# Helices Against a Clathrin Surface: A Minibinder Case Study

The target is a clathrin heavy chain from the alga *Emiliania huxleyi*; the sequence shown may be only one domain of it. Clathrin is the protein that forms the lattice around coated vesicles.

Target sequence: MLYKRAKKWSKSVELSKKDKVWDEAIETTAESGDSAIAEELINFFVEQKLNTCFAAALYTCYAQLRPDVVMELAWRNNLNDFAMPFMVQTMREITNKLDTLVEKERKKEEAAAEEKKKAEE

The site lies almost entirely on target helices. At one end, P67, M71, W75, M84, M87 and M91 offer a nonpolar surface edged by charged D68, E72, R66 and R76. At the other, L98, L101 and V102 sit among R92, K97, D99, E103 and E105.

The binder is an 88-residue minibinder with four helices.

Starting design: GSSQAEEFMRFLLDEFIEETKIKEKKKIAKKAKKKMENTDNLTEKAKIVEKAFKKIFKLAGESDELAEVGEVLTELIARAVYIDLNNQ

Predicted structure:
Amino acid sequence: MLYKRAKKWSKSVELSKKDKVWDEAIETTAESGDSAIAEELINFFVEQKLNTCFAAALYTCYAQLRPDVVMELAWRNNLNDFAMPFMVQTMREITNKLDTLVEKERKKEEAAAEEKKKAEE
Amino acid sequence: GSSQAEEFMRFLLDEFIEETKIKEKKKIAKKAKKKMENTDNLTEKAKIVEKAFKKIFKLAGESDELAEVGEVLTELIARAVYIDLNNQ
């Protein structure tokens, strides 16, 4: 148990992969917070044709995975159906971010217009 | 049927249509979707979608946060198109 906390995340994940304990490999990878370990794990699942594990890893390790890496892997291996929930969540976050930035810019423009109007009085 | 890149671009525009609370952004995305669907060339579809994103991003001003989002979306579209064109 404690070896998961001893900066041996990569070795713990490799042991879980070797023992074919897929859910443990995914959980340990998520605990690590390490993007490189997460990318290695999804490549491994795709290589092994473990498509449901690929989808589970995308869900559990979402915060560690870059959209361009995930989607290129899915497109090259015809795994779009397994990757679509990840992309839906990614796009919802992008859309929310853009809406926030648009509102922030609109408020800046309103404040500038109000300040200019005051100066002209 | 439709290529993976075309389906992905449609998905992107649909998410912008369905998930935004900004009416102007939604209008831009709807126009781009219609124009993209009436074009037969995959590279032209990508140009239409990228132009729509540029118009939408203009509403958000300029920031490092916006540049990062733009790079992600542009790279995703370019990679999808590249893969489709090279798998044929």

Helix 1 lays F8, F11, L12 and F16 along the target's methionines, W75 and L98. The loop after it reaches D99, helix 3 covers L98 to V102, and helix 4 runs back towards W75, where R79 pairs with E72. All structures here are modelled, and every change in binding is a computational model's prediction, not an observation. Whether any of these designs binds is unknown.

## Helix 1, the D99 loop and the W75 end

The first candidate carries F11W/F16I/I22W/I83Y. In helix 1, F11 packs against M84, M87, V88 and M91, and F16 against M91 and L98. I22, in the loop, touches D99, V102 and E103; I83, in helix 4, lies on W75 and R76. The candidate is predicted to bind far more weakly, and the starting design remains the best so far. The model no longer places the binder reliably, so no new contacts can be read. Three of the changes add bulk or a ring, which may crowd a packed interface, but the four cannot be separated.

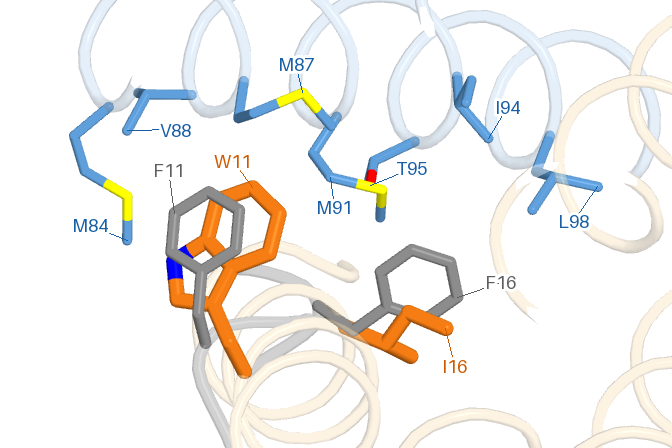
Close-up of F11W and F16I near target residues M84, M87, V88, M91, I94, T95 and L98, with the old side chains gray, the new ones orange and the target's residues blue. These views use one predicted model apiece and draw its polar contacts as dashes; the discussion ignores those that don't recur across predictions.

Another candidate combines Q4E/E15A/I22S/K25F. Q4, near the start of helix 1, packs on W75 and hydrogen-bonds to N80, while E15 rests on M91. I22 keeps the loop contacts just described, and K25, at helix 2, covers L98 and forms a salt bridge with D99. This candidate ranks far lower, and none of its changes is kept. Its predicted pose is too uncertain to show what replaces those contacts. K25F gives up a charge facing D99, and I22S gives up nonpolar surface; either loss could contribute.

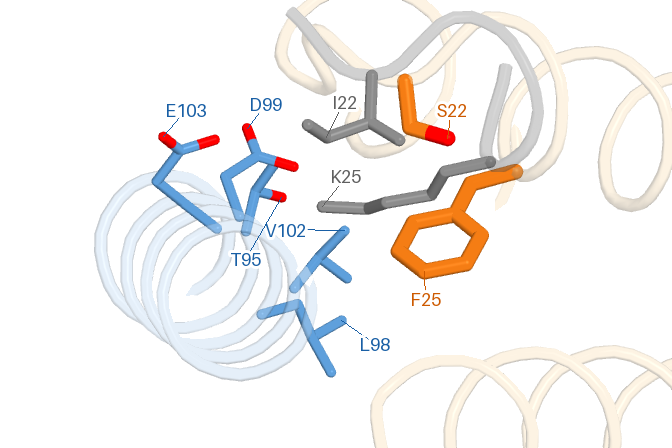
Close-up of K25F and I22S near target residues T95, L98, D99, V102 and E103.

## Helix 1 over M91 and W75

L12I is a single change in the middle of helix 1, where L12 packs on M91. It is predicted to improve binding and becomes the best design so far. I12 still packs on M91. Elsewhere, F8 gains M71, E15 gains a salt bridge with R92 and V69 gains K97, while Q4 loses its hydrogen bond to N80 and E65 its contacts with K97. Leucine and isoleucine are equally greasy and alike in size, so the direct contact does not explain the gain.

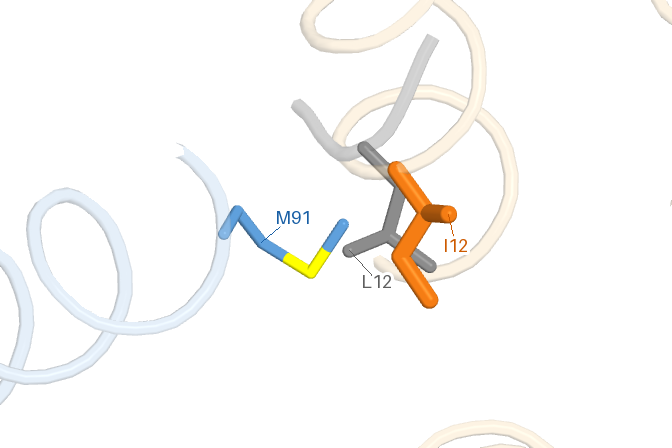
Close-up of L12I beside target residue M91.

The pair F8Q/N86E touches both ends of the binder. F8, in helix 1, packs on M71, W75 and M87; N86, late in helix 4, has no steady contact. The pair ranks higher than the best design so far, and both changes are carried forward. Q8 keeps only W75, whereas E86 forms a salt bridge with R76. Several neighbors in helix 4 also shift: V72 reaches P67, E75 reaches D68 and L76 reaches M87, while E15 loses its salt bridge with R92. The new pairing of opposite charges at R76 is a plausible source of the gain, though F8Q is not tested apart from it.

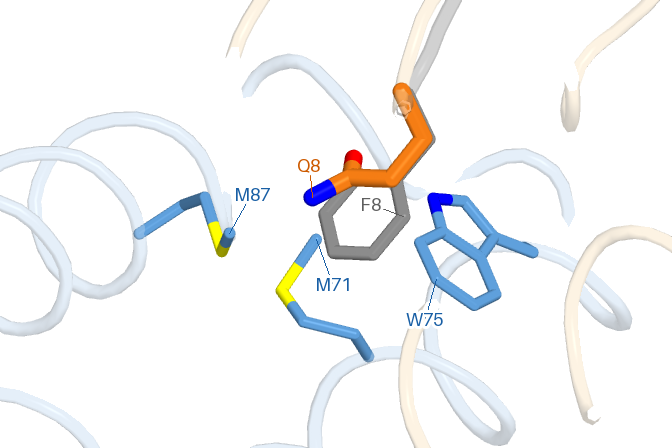
Close-up of F8Q near target residues M71, W75 and M87.

## Helix 3 over L98 to V102

In helix 3, I56D/A60N alters two small contacts: I56 just grazes L98, and A60 packs on L101. The candidate is predicted to bind more weakly, so both original residues stay. D56 has no steady contact, and N60 only skims E105 and E109. F11 and F16 lose M91, F57 loses L98, and F16 picks up T95. Polar side chains probably suit this nonpolar patch poorly.

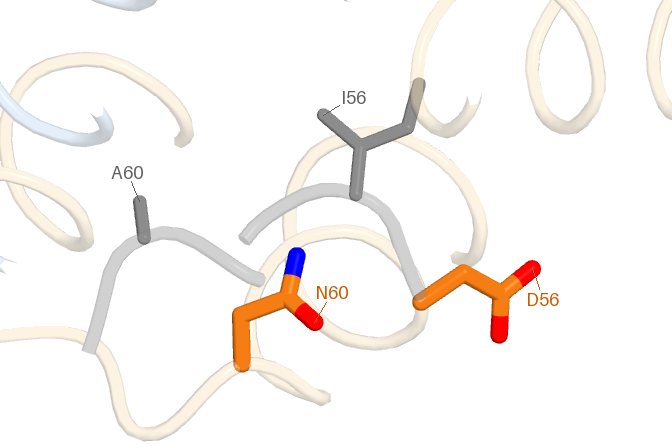
Close-up of A60N and I56D, with the old binder laid onto the new pose and no target residue close enough to be drawn.

F57N/L59I changes the same helix. F57 packs on L98 and L59 on V102. Binding is predicted to be impaired severely, and the pair is dropped. The model offers no trustworthy interface for it. Replacing an aromatic ring with a polar amide beside L98 is the more drastic chemical change, but the candidate does not isolate it from L59I.

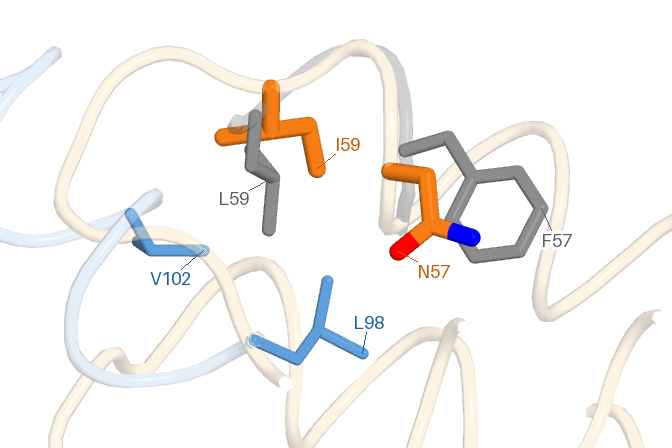
Close-up of L59I and F57N near target residues L98 and V102, with the variant laid onto the earlier design's pose.

## Helix 4, from L101 to R76

E65Y stands alone at the start of helix 4, where E65 packs on L101 in the best design so far. The candidate ranks far lower, and E65 is retained. No reliable placement emerges, so Y65's contacts are unknown. The change swaps a charged chain for a bulky aromatic one; poor fit is possible, but the contacts cannot confirm it.

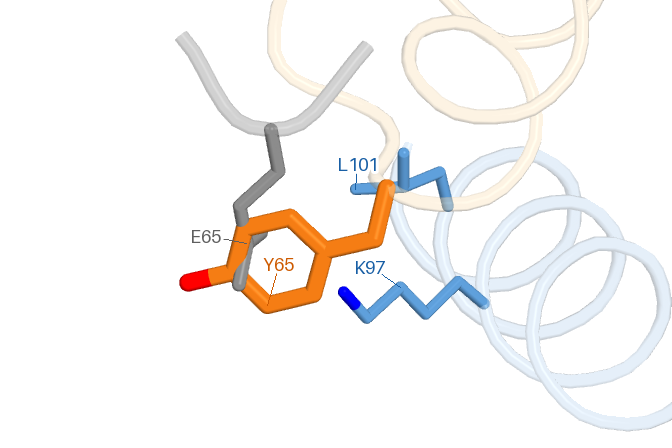
Close-up of E65Y near target residues K97 and L101, with the variant laid onto the earlier design's pose.

Further along helix 4, E75I/R79E/Y82F/E86R rearranges the charges. E75 packs on D68 despite their like charges. R79 forms salt bridges with D68 and E72, though it also sits near R66. Y82 scarcely meets R76, and E86 pairs with it. The candidate is predicted to bind far more weakly, and all four original residues remain. With the pose unsettled, the new contacts stay unknown. R79E puts an acid where D68 and E72 are acidic, and E86R puts a positive charge opposite R76, so repulsion is a likely contributor.

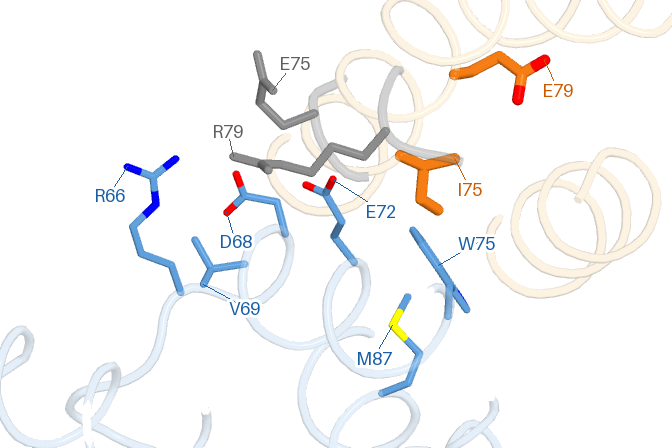
Close-up of R79E and E75I near target residues R66, D68, V69, E72, W75 and M87, with the variant laid onto the earlier design's pose.

K21Y/L73M/I83T/E86Q spans the loop and helix 4. K21's backbone hydrogen-bonds to D99; L73 packs on M91 and I94, I83 on W75 and R76, and E86 bridges to R76. This candidate also ranks far lower and is set aside. Its modelled complex is not dependable enough for contacts to be compared. E86Q removes the charge that pairs with R76, and I83T trims nonpolar surface beside W75; both may matter.

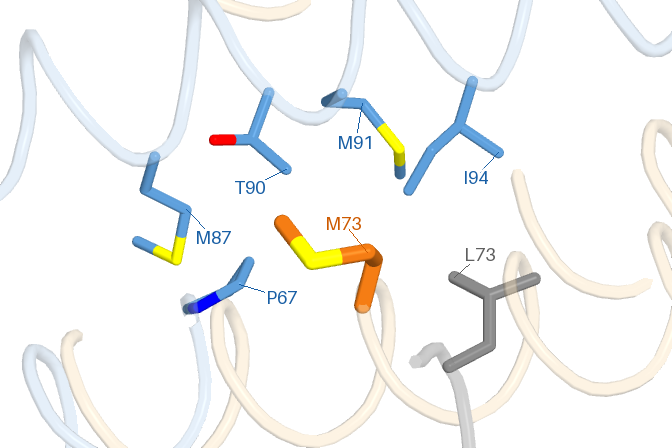
Close-up of L73M near target residues P67, M87, T90, M91 and I94.

In G61N/E86W, G61 lies in the loop before helix 4 and brushes E105, while E86 again holds its salt bridge with R76. The predicted loss of binding is large, and neither change is kept. No clear docked arrangement survives. Tryptophan cannot replace the negative charge facing R76, which may contribute, but G61N could matter as well.

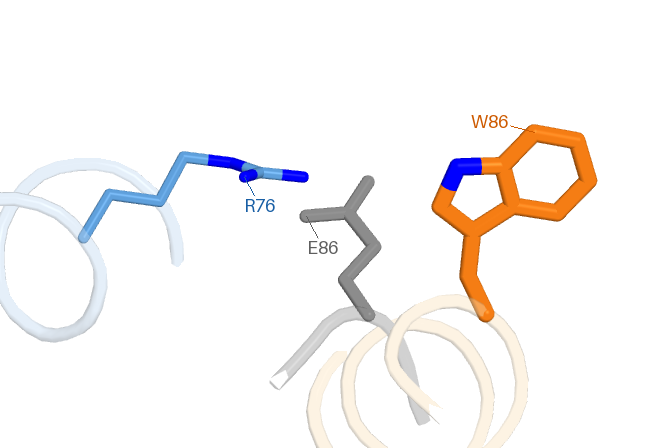
Close-up of E86W near target residue R76, with the variant laid onto the earlier design's pose.

## Position 25 and its distant partners

Q4F/K25F/S63L/E75R brings together distant positions. Q4 packs on W75, K25 covers L98 and bridges to D99, S63 in the loop before helix 4 grazes L101, and E75 touches D68. The candidate is predicted to bind far more weakly, leaving the best design so far unchanged. Its interface cannot be resolved with confidence. E75R would place opposite charges together at D68, so charge alone does not account for the result, and the four changes remain entangled.

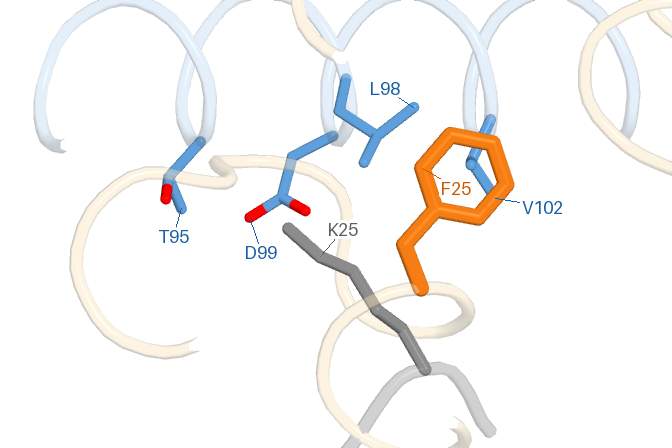
Close-up of K25F near target residues T95, L98, D99 and V102, with the variant laid onto the earlier design's pose.

K25R changes that helix 2 position alone, with the same L98 packing and D99 salt bridge at stake. It ranks far lower, and K25 stays. The model loses confidence in how the binder sits. Arginine keeps the positive charge but is larger, so size may matter; the contacts cannot settle the point.

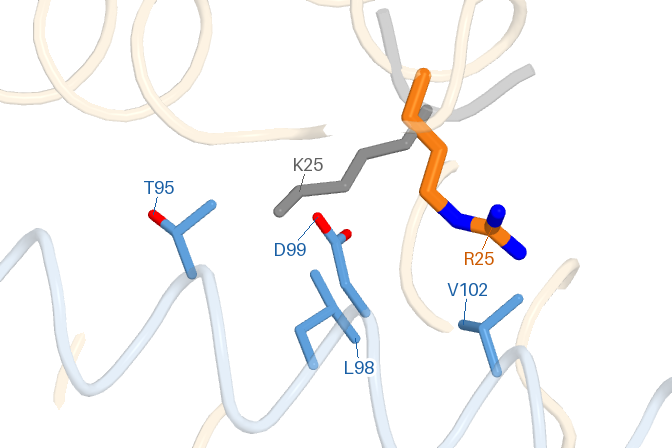
Close-up of K25R near target residues T95, L98, D99 and V102.

## Helix 4 beside P67 and D68

V72F/E75Q changes two neighboring contacts in helix 4: V72 packs on P67 and I94, and E75 on D68. The pair is predicted to impair binding and is not adopted. F72 keeps both partners and adds D68, while Q75 has no steady contact. L76 gains W75 but loses D68 and M87, and R79 moves from near R66 to near R76, another like charge. The larger ring gains contact locally, so the reason for the overall loss remains unclear.

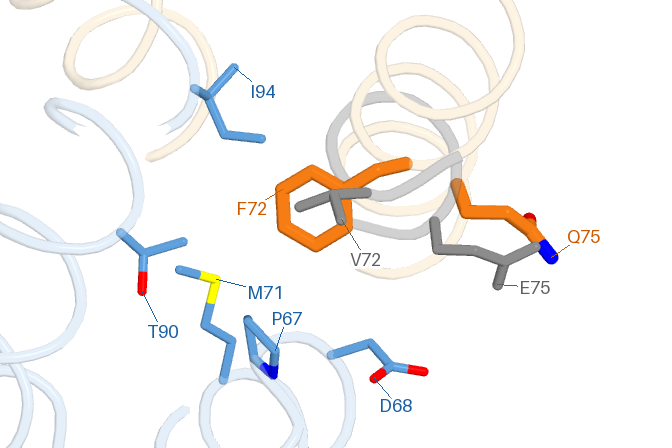
Close-up of V72F and E75Q near target residues P67, D68, M71, T90 and I94.

## The D99 loop and L101

T20H/A60Y joins the loop after helix 1 to helix 3. T20 hydrogen-bonds to D99, and A60 packs on L101. The candidate ranks far lower, and both original residues remain. The prediction gives no firm picture of the new side chains. Both replacements are much larger, so crowding is a reasonable suspicion for the pair.

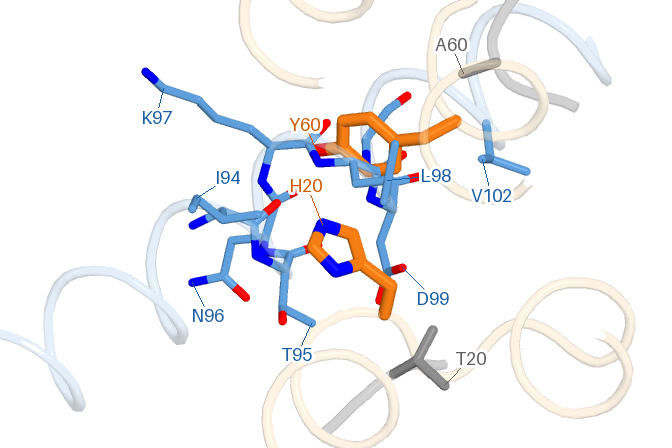
Close-up of T20H and A60Y near target residues I94, T95, N96, K97, L98, D99, T100 and V102, with the variant laid onto the earlier design's pose.

## The M71–W75 surface

Q4F/E75D returns to two positions already met. Q4 packs on W75, while E75 packs on D68 in spite of the shared negative charge. The candidate is predicted to bind more tightly and becomes the best design so far, with both changes kept. F4 covers M71 as well as W75; D75 keeps E75's contact and its like-charge proximity. Q8 moves from W75 to M71, R79 gains M71, A80 trades W75 for M71, and L76 loses M87. An aromatic ring suits this nonpolar surface, a likely advantage of F4, although E75D comes with it.

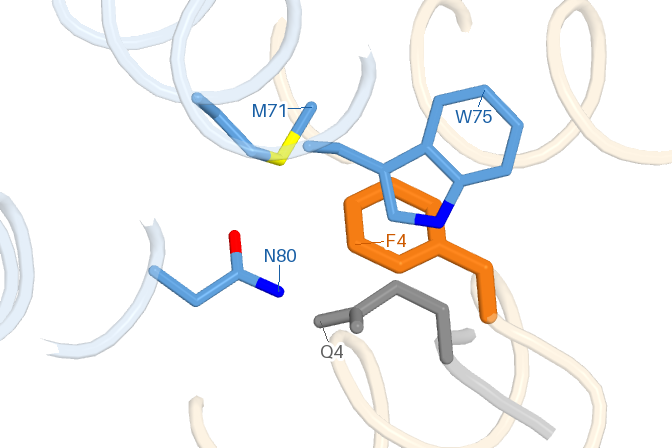
Close-up of Q4F near target residues M71, W75 and N80.

R79D/A80I alters adjacent residues in helix 4. R79 packs on D68, M71 and E72, with salt bridges to both acids, and A80 packs on M71. The candidate ranks lower, so neither change is carried forward. D79 now sits near D68 and E72 with the same charge as they have, and I80 packs on W75 instead of M71. L76 gains M87, but V72 loses I94. Replacing attraction with repulsion at position 79 probably hurts, though A80I may also contribute.

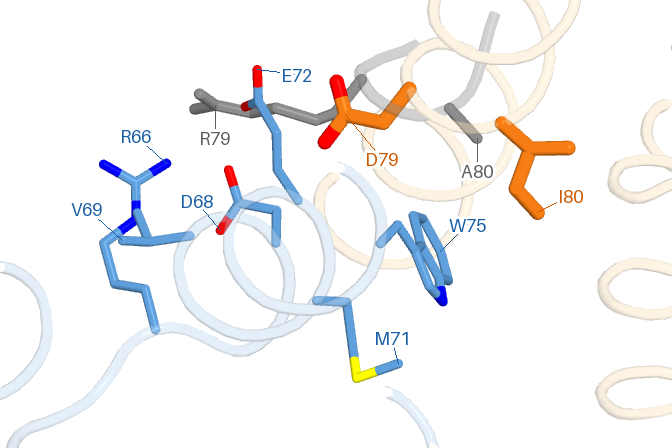
Close-up of R79D and A80I near target residues R66, D68, V69, M71, E72 and W75.

## The M91–L98 seam

F16I/E19N/K25I/I56M reworks the seam between helices 1, 2 and 3. F16 packs on M91, I94 and L98; E19 packs on R92 and T95 and bridges to R92; K25 covers L98 and bridges to D99; I56 merely grazes L98. The candidate is predicted to improve binding, and all four changes enter the best design so far. I16 keeps only M91 and N19 only T95. I25 still packs on L98, now joined by M56. Elsewhere, A60 gains V102, V69 gains I94 but loses L98, V72 loses P67 and N87 gains W75. Two salt bridges disappear, so nonpolar cover over L98 may compensate, but no single change can be credited.

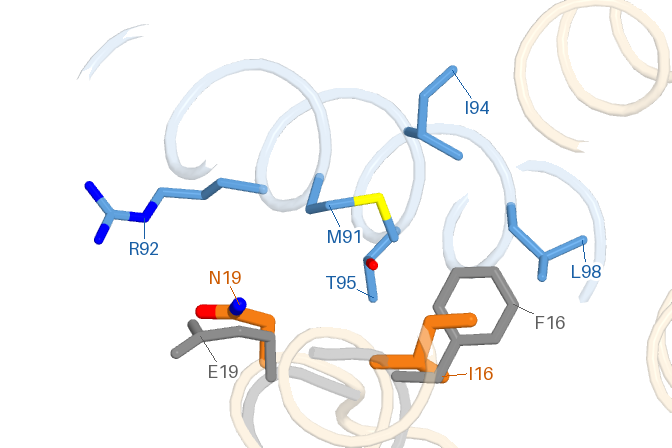
Close-up of F16I and E19N near target residues M91, R92, I94, T95 and L98.

N19S/S63V shortens one polar side chain and makes another nonpolar. N19 packs on T95, and S63 only brushes L101. The candidate ranks about level with the best design so far, which is left unchanged. S19 lightly touches R92, T95 and D99, while V63 packs on L101. E15 gains V88, E68 gains a salt bridge with K97 and L76 gains M87. These added contacts bring no clear predicted benefit.

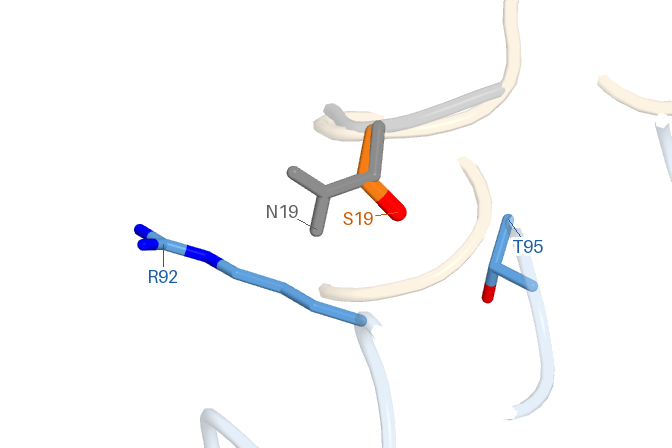
Close-up of N19S near target residues R92 and T95.

## The complete interface

The overall best is the candidate that introduced F16I/E19N/K25I/I56M, which also carries L12I, F8Q/N86E and Q4F/E75D. It is predicted to bind far more tightly than the starting design.

Final design: GSSFAEEQMRFILDEIIENTKIKEIKKIAKKAKKKMENTDNLTEKAKIVEKAFKKMFKLAGESDELAEVGEVLTDLIARAVYIDLENQ

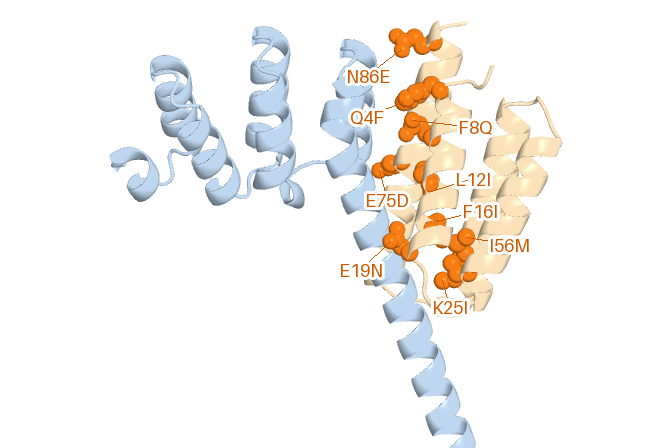
The whole final complex, with the target pale blue, the binder pale orange and the side chains that differ from the start shown as orange spheres.

## What this target wants from a binder

The predictions favor a nonpolar helix 1: F4 over M71 and W75, F11 over the methionines, and I12 and I16 on M91. L12I is the only one of the accepted changes tested alone. F16I appears in both a much weaker and a stronger candidate, so its value depends on its company or remains hidden by it.

Around L98, L101 and V102, they favor nonpolar I25, M56, F57, L59 and A60. Polar changes in helix 3 accompany losses, but so does the large A60Y. Position 25 resists a simple charge rule: arginine fails alone, phenylalanine appears in two much weaker candidates, and isoleucine appears in a stronger one.

At the charged edge, the predictions favor R79 facing D68 and E72, and E86 facing R76. Acids at 79, and arginine, glutamine or tryptophan at 86, appear only in weaker candidates, always with other changes. D75 is acceptable beside D68 in the best design, though its own effect is unresolved.

What the predictions advise against is reversing charge at 79 or placing tyrosine at 65, the latter a large loss seen in isolation. Bulk in the D99 loop and on helix 3 also deserves caution, though there the evidence comes only from combined changes.